# A nanobody against a Methyloversatilis phage tail fibre protein

The starting design was a nanobody of 126 residues, set against a largely helical face of a phage tail fibre protein from Methyloversatilis.

Target sequence: MLSRADKLHAERCERSVQRHMDTVAQSWSYDDMRAACTYADEPAVPQFQAEGAALRAWRSLCWAACYQMLNQTIAAGTPRPSVEEVIAALPPVPSRPEVS

Starting nanobody: EVQLVESGGGLVQPGGSLRLSCAASGRTSSIDAMAWFRQAPGQEREFVAGIVVKSGSTLYADSVRGRFTNSRDNSKNTLYLQMNSLRAEDTAVYYCAAVAPSDSGSSSSGYDIVYWGQGTLVTVSS

Here is the predicted structure of the unmutated complex.
Amino acid sequence: MLSRADKLHAERCERSVQRHMDTVAQSWSYDDMRAACTYADEPAVPQFQAEGAALRAWRSLCWAACYQMLNQTIAAGTPRPSVEEVIAALPPVPSRPEVS
Amino acid sequence: EVQLVESGGGLVQPGGSLRLSCAASGRTSSIDAMAWFRQAPGQEREFVAGIVVKSGSTLYADSVRGRFTNSRDNSKNTLYLQMNSLRAEDTAVYYCAAVAPSDSGSSSSGYDIVYWGQGTLVTVSS
Repeated sequence: MLSRADKLHAERCERSVQRHMDTVAQSWSYDDMRAACTYADEPAVPQFQAEGAALRAWRSLCWAACYQMLNQTIAAGTPRPSVEEVIAALPPVPSRPEVS
Repeated sequence: EVQLVESGGGLVQPGGSLRLSCAASGRTSSIDAMAWFRQAPGQEREFVAGIVVKSGSTLYADSVRGRFTNSRDNSKNTLYLQMNSLRAEDTAVYYCAAVAPSDSGSSSSGYDIVYWGQGTLVTVSS
């Protein structure tokens, strides 16, 4: 069971990671990451599908990196990473797909 | 359930090369992305390279860009990491990760399921 301090810290990291991903989705002209991901399996507009799939996969890798880092520090008893450290460790933003 | 097995680690001199493999088995058809992470002694596990399964697009941490190449053989469900121009700071245990959608359906649950391998040790030393 996570301590109260661990839960509060994870929530701070989660909010920052979510904001980061939403900013990237918005730079591709989607309302937010959730909106972008709705296109991942939608074939009607191939460009949107390619972009949605790329962002959905990237989102998943971002969460993998975030939770691995948080969980590892708890398991090892080491100091919690700062929010800035978590963001810096995330996978880089994917290149925007070009559909031919 | 997905099982991941890494191989290809070993001892290599600085400037050398190694190729890591990660064979995926089990329910692999739902995998959205695969990636390599690494963990040096006393350090946190860090992202190294990733690949988006559907498009084949690759992502690299800045510290490895230009030296490492990530690729995937879809027919064998195997992820590869070609590591060139190796440096002492590349010494780490390298873990393979695979990401699949949660069983909660099409909803944006916010998190996919992440599977990890046991890791393979890479040592770069003279």

Every structure and binding outcome described here came from computation, and none was measured. Residues are numbered sequentially along each chain, without an antibody numbering scheme.

The binder's CDR1 and CDR2 loops lay against target R56, A57 and L61, and CDR3 met target S60 and A64. The framework contributed heavily: binder F37, R45 and W116 rested on target A65 and Q68, and binder Q39 hydrogen-bonded to target Q72. Binder F47 and L59 covered a proline-rich target loop.

Each variant was built on the best design so far, called the baseline, and compared with it.

## CDR1 and the target helix

When D32Q was modeled in the binder, the complex with the target was greatly destabilized. D32 had formed a salt bridge with target R56, whereas the variant had no reliable pose. Glutamine can hydrogen-bond but lacks a negative charge, which suggests that the charge pairing mattered.

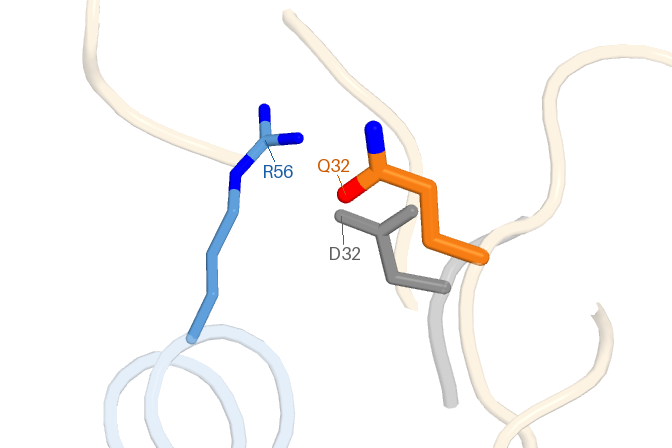
Binder D32Q beside target R56, with the old side chain in gray, the new one in orange and target residues in blue. Here and below, any dashes link polar atoms that lie close in one sampled model; the discussion ignores those that don't recur across predictions.

D32R on the binder sent predicted binding down relative to the baseline. It put a positive charge where aspartate had paired with target R56, and again the binder could not be placed with confidence. Repulsion is plausible, although it does not explain why glutamine fared worse still.

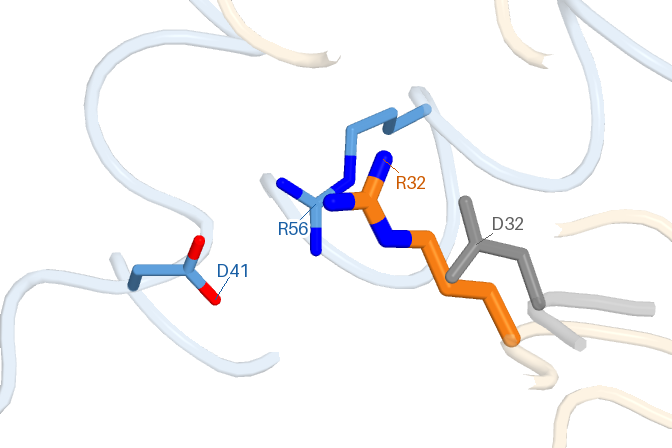
Binder D32R with target D41 and R56.

With A35R introduced, the binder's predicted affinity fell steeply. The small A35 had rested against target L61, and no dependable pose emerged with arginine. A long, charged side chain probably could not fit against that nonpolar surface. The starting design remained the baseline.

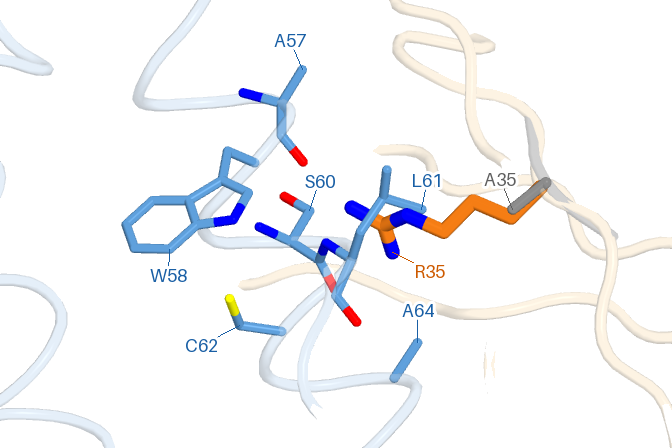
Binder A35R, laid onto the earlier pose, near target A57, S60, L61 and A64.

## CDR2 and CDR3 along the helical face

Introducing V52F gave an improvement in predicted binding. Valine had touched only target A57, while phenylalanine also reached target A54, W58 and P94. The larger ring appeared to cover a hydrophobic patch between helix and loop, and F52 was carried forward.

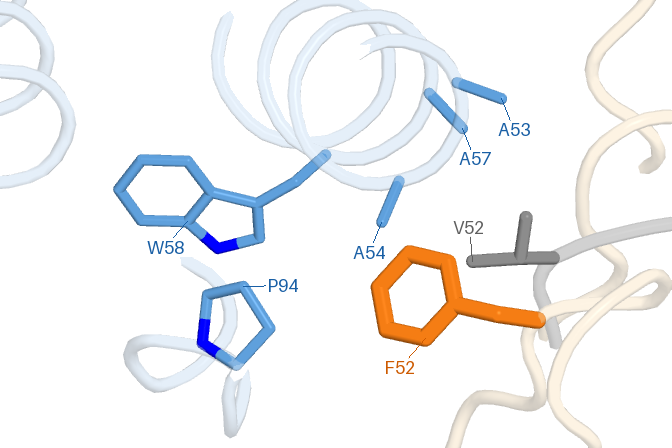
Binder V52F among target A54, A57, W58 and P94.

V114A, in the binder's CDR3, had a neutral influence on computed binding. Valine had packed against target S60 and A64, and alanine only grazed A64. That packing seemed dispensable, but the baseline kept valine.

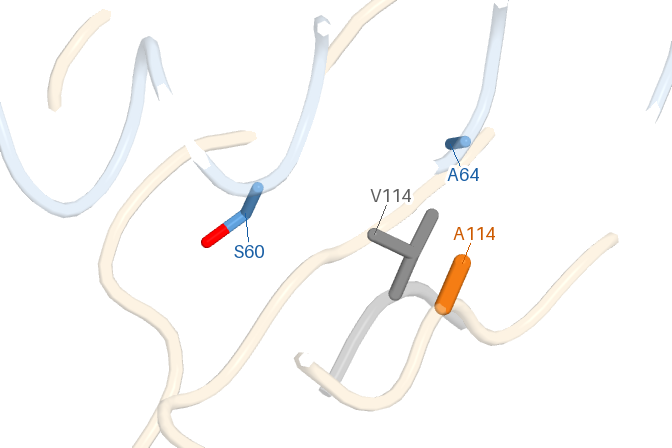
Binder V114A with target S60 and A64.

With F52E present, the binder's predicted hold loosened. Glutamate kept the contact with target A57 but gave up A54, W58 and P94. Elsewhere, binder K54 gained a salt bridge to target D41, and binder E44 left target M69. The new bridge apparently could not make up for trading a ring for a charge on a nonpolar patch.

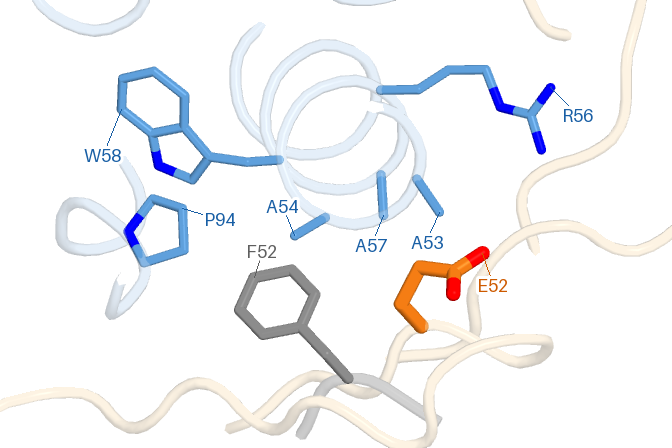
Binder F52E near target A54, A57, W58 and P94.

When Y111V was modeled, the stability of the complex was essentially unaffected. The binder's tyrosine had only brushed target R59 and W63, and valine made no lasting contact. There was probably little to lose, and Y111 stayed.

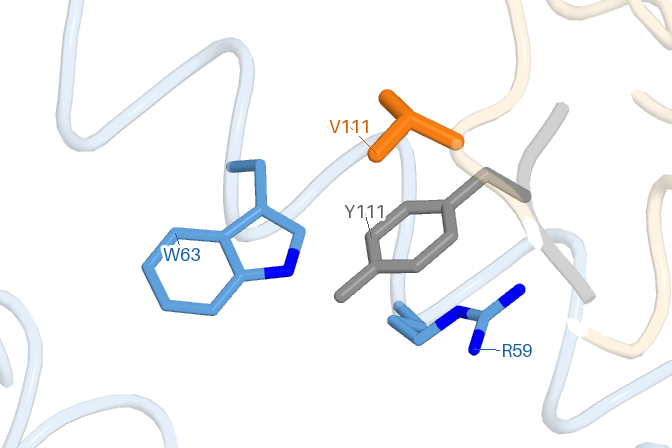
Binder Y111V with target R59 and W63.

## CDR1 and CDR2 beside the helix and proline-rich loop

A33K on the binder drove predicted binding far below the baseline. Alanine had lightly touched target A57, and the lysine variant found no convincing pose. Even a lightly contacting residue may sit where there is no room for length or charge.

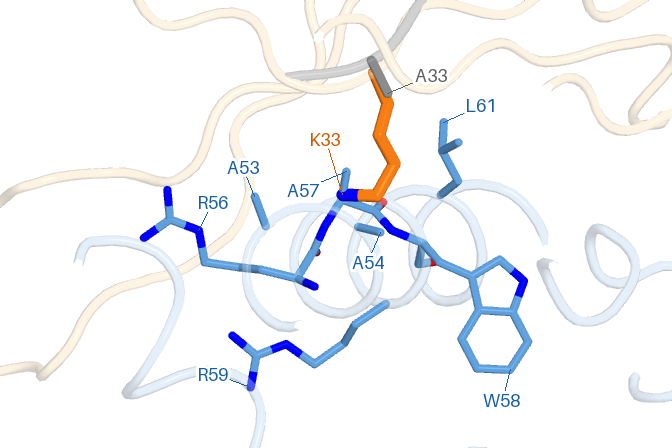
Binder A33K, laid onto the earlier pose, near target R56, A57, W58 and L61.

With S55D introduced in CDR2, predicted affinity rose. Serine and aspartate both just grazed target P97, so the contacts did not explain the gain. D55 joined F52 in the baseline.

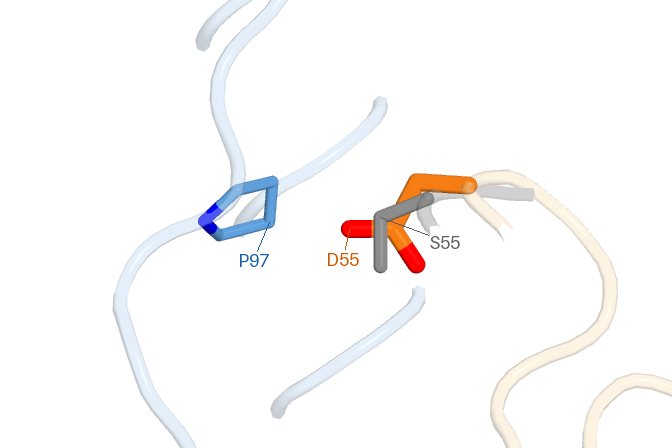
Binder S55D beside target P97.

Introducing L59R produced a large decline in predicted binding. The binder's leucine had lain against target P92 and P94, and the variant's placement was uncertain. Proline rings offer a nonpolar surface, which likely suited leucine much better than a charged arginine.

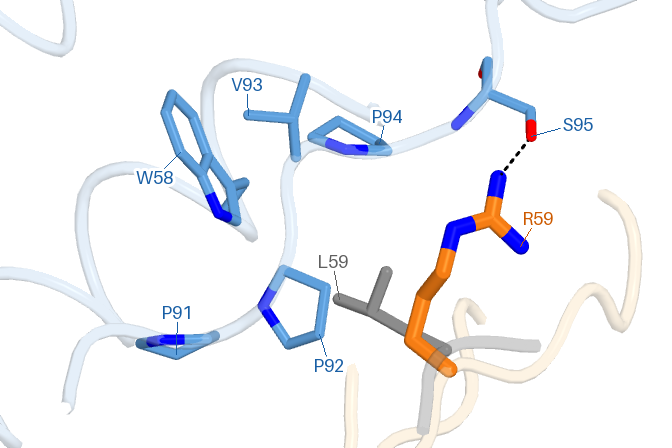
Binder L59R against the target loop containing P91, P92 and P94.

F52L, within the binder's CDR2, favored binding in the prediction. Leucine kept target A54, A57 and P94 but lost W58. Meanwhile, binder D32 packed against target A57, binder A33 against target L61, and binder K54 formed a salt bridge with target D41. Binder G110 and D112 lost backbone hydrogen bonds to target R59 and S60, respectively.

The smaller hydrophobic residue may have let CDR1 settle closer to the helix. L52 was carried forward.

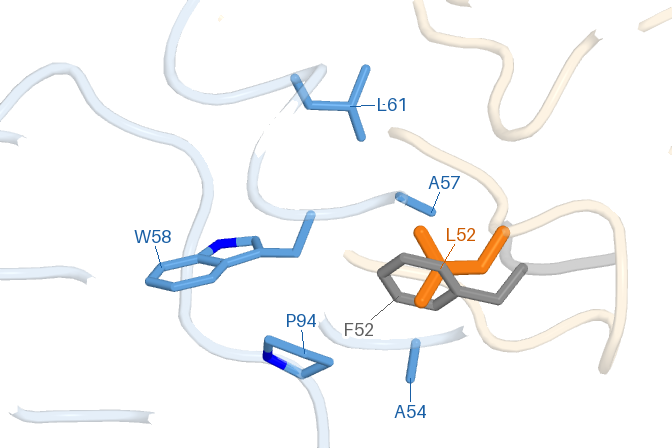
Binder F52L among target A54, A57, W58 and P94.

With the reversion D55S in place, the binder's predicted hold stayed about the same. Aspartate had barely reached target P97, and serine had no persistent contact. The earlier benefit of D55 was therefore not evident alongside L52, though the baseline retained it.

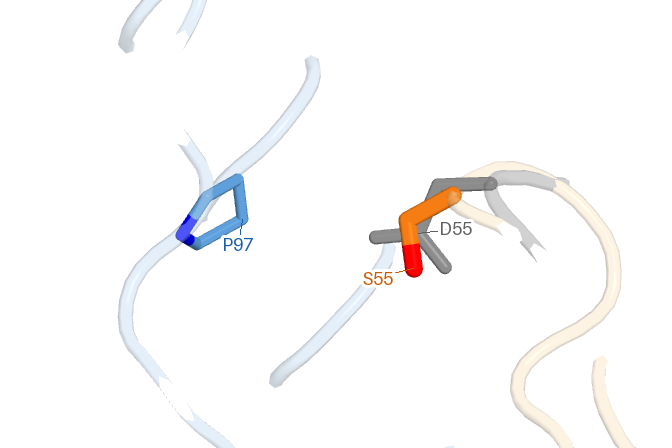
Binder D55S beside target P97.

## CDR3 and CDR1 around the target helix

When V114A was modeled on this baseline, the complex was stabilized. Alanine packed against target A64 as valine had, and binder W116 now reached A64 too. Binder E44 lost its contact with target T73, and binder L59 lost target P92.

A shorter side chain may have made room for the tryptophan. Since the same substitution had been neutral before D55 and L52 arrived, its value seemed to depend on its surroundings. A114 was kept.

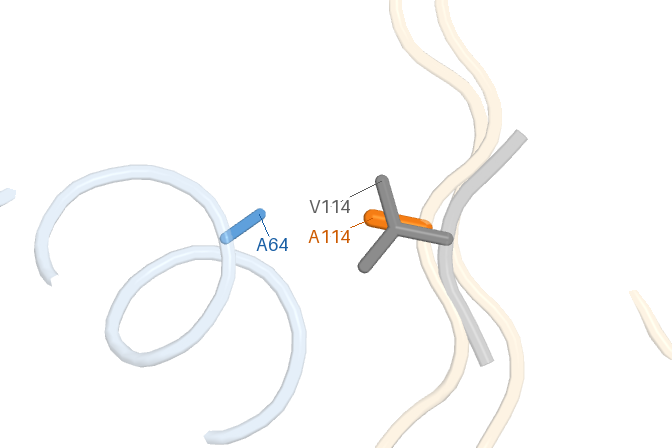
Binder V114A against target A64.

P101D on the binder took predicted binding sharply down. Proline had packed against target R56, whereas aspartate only skimmed target R56, R59 and S60, forming no salt bridge with either arginine. Binder A114 also lost target A64. New hydrogen bonds involving backbone atoms, from binder R45 to target Q72 and binder K54 to target A40, did not compensate. Proline's packing, or its stiffening of CDR3, was probably worth more than a nearby opposite charge.

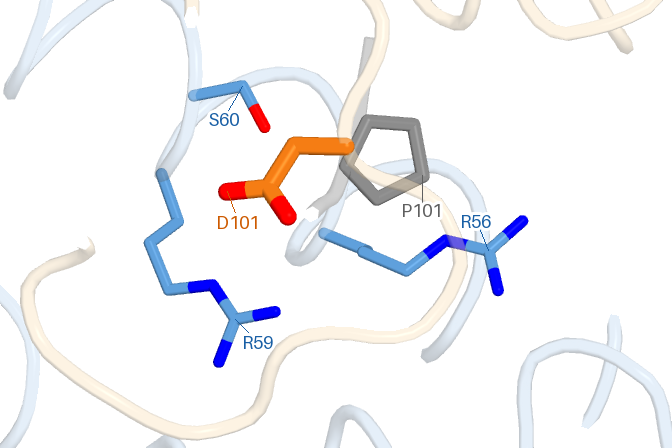
Binder P101D near target R56, R59 and S60.

With D32P introduced, predicted affinity dropped heavily. Aspartate had both paired with target R56 and packed against target A57, and the proline variant yielded no trustworthy pose. Like glutamine and arginine, proline removed the negative charge, and it may also have distorted CDR1.

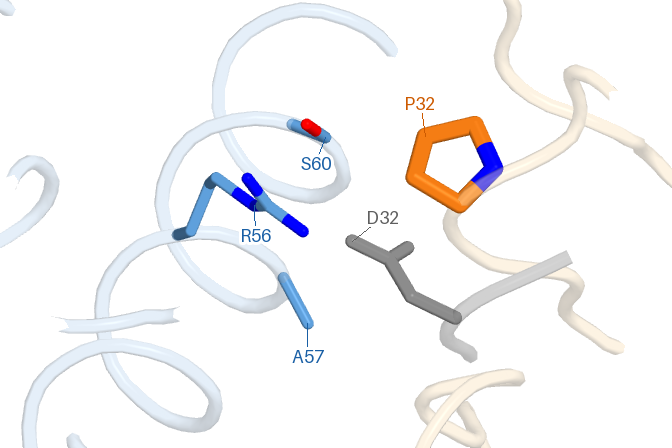
Binder D32P with target R56, A57 and S60.

Introducing Y111M brought no real shift in predicted binding. The binder's tyrosine had by now packed against target W63, while methionine lay against target Y67 instead. One nonpolar contact seemed to stand in for another, and tyrosine was retained.

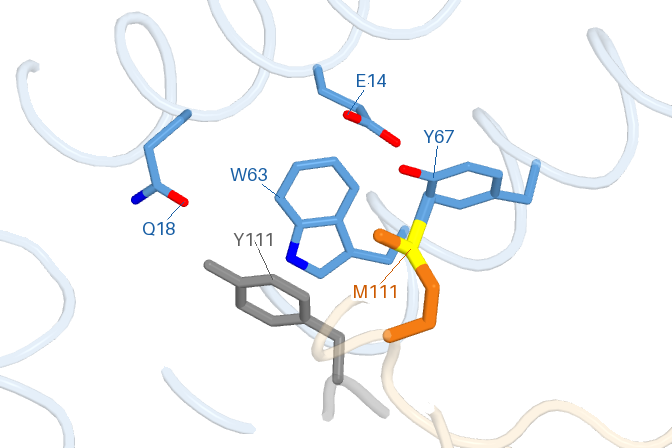
Binder Y111M with target W63 and Y67.

## CDR2 and CDR3 near target A57 and S60

L52R, in the binder's CDR2, strongly disfavored binding in the model. Leucine had covered target A54 and A57, and with arginine the docking was unreliable. Taken with the glutamate result, this suggested that the patch accommodated neither sign of charge well.

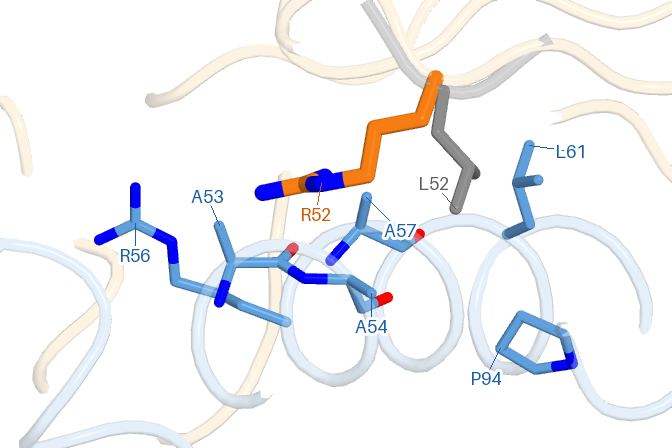
Binder L52R, laid onto the earlier pose, near target A54, R56, A57 and P94.

With L52F/A100S present, the binder's predicted hold tightened. Phenylalanine added target W58 and P94 to leucine's contacts with A54 and A57, and binder L59 regained target P92. At binder position 100, serine only grazed target S60, as alanine had.

The broader packing was a plausible contributor, but leucine had beaten phenylalanine earlier and A100S was never tried alone, so neither substitution could be given the credit. Both were kept.

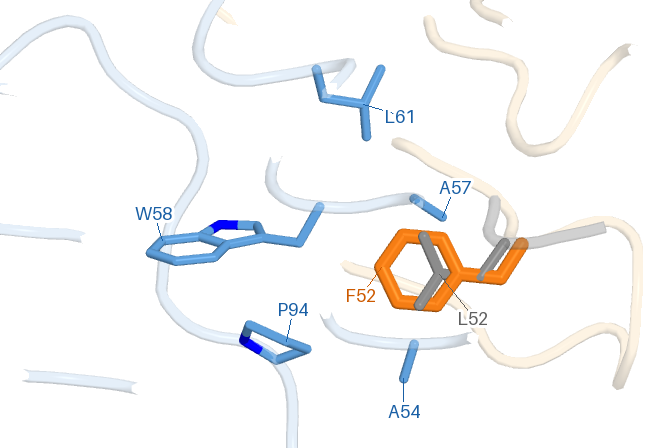
The L52F substitution of binder variant L52F/A100S, with target A54, A57, W58 and P94.

## The resulting complex

The best design overall carried V52F/S55D/A100S/V114A. It was predicted to bind far better than the starting nanobody, and its interface was modeled with confidence.

Final nanobody: EVQLVESGGGLVQPGGSLRLSCAASGRTSSIDAMAWFRQAPGQEREFVAGIFVKDGSTLYADSVRGRFTNSRDNSKNTLYLQMNSLRAEDTAVYYCAAVSPSDSGSSSSGYDIAYWGQGTLVTVSS

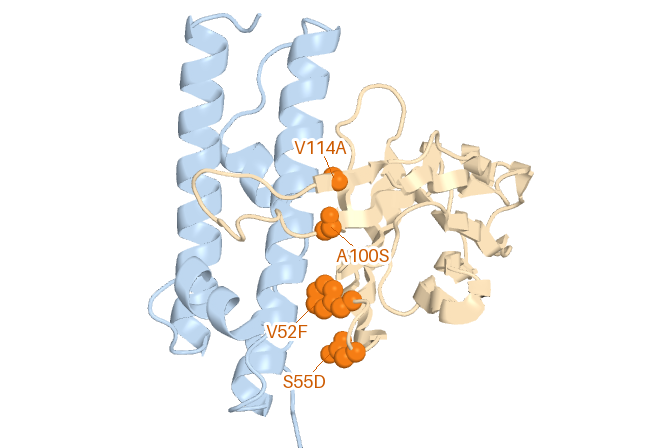
The whole final complex, with the target in pale blue, the binder in pale orange and side chains that differ from the start as orange spheres.

## What the target wants from a binder

The predictions favored an aspartate at binder position 32 to pair with target R56, and proline over aspartate at 101 to pack against that same arginine. They favored a sizeable hydrophobic residue at binder 52, covering target A54 and A57 and reaching toward W58 and P94. Whether leucine or phenylalanine did better varied with the rest of the sequence.

Small residues suited binder 33 and 35, near target A57 and L61, and leucine suited binder 59, against the target's prolines. Alanine at binder 114 and aspartate at 55 each helped in only one background, while position 111 tolerated both valine and methionine.

In the final model, binder D112 paired with target R59 and hydrogen-bonded to S60. Framework residues F37, Q39, E44, R45, F47 and W116 held the target from A64 to Q72 and at P91 and P92. None of these binder positions was varied, so their preferences remained untested.

Above all, the predictions favored preserving the salt bridge to target R56 and keeping the nonpolar face covered by nonpolar side chains, avoiding long, charged residues at binder positions 33, 35, 52 and 59.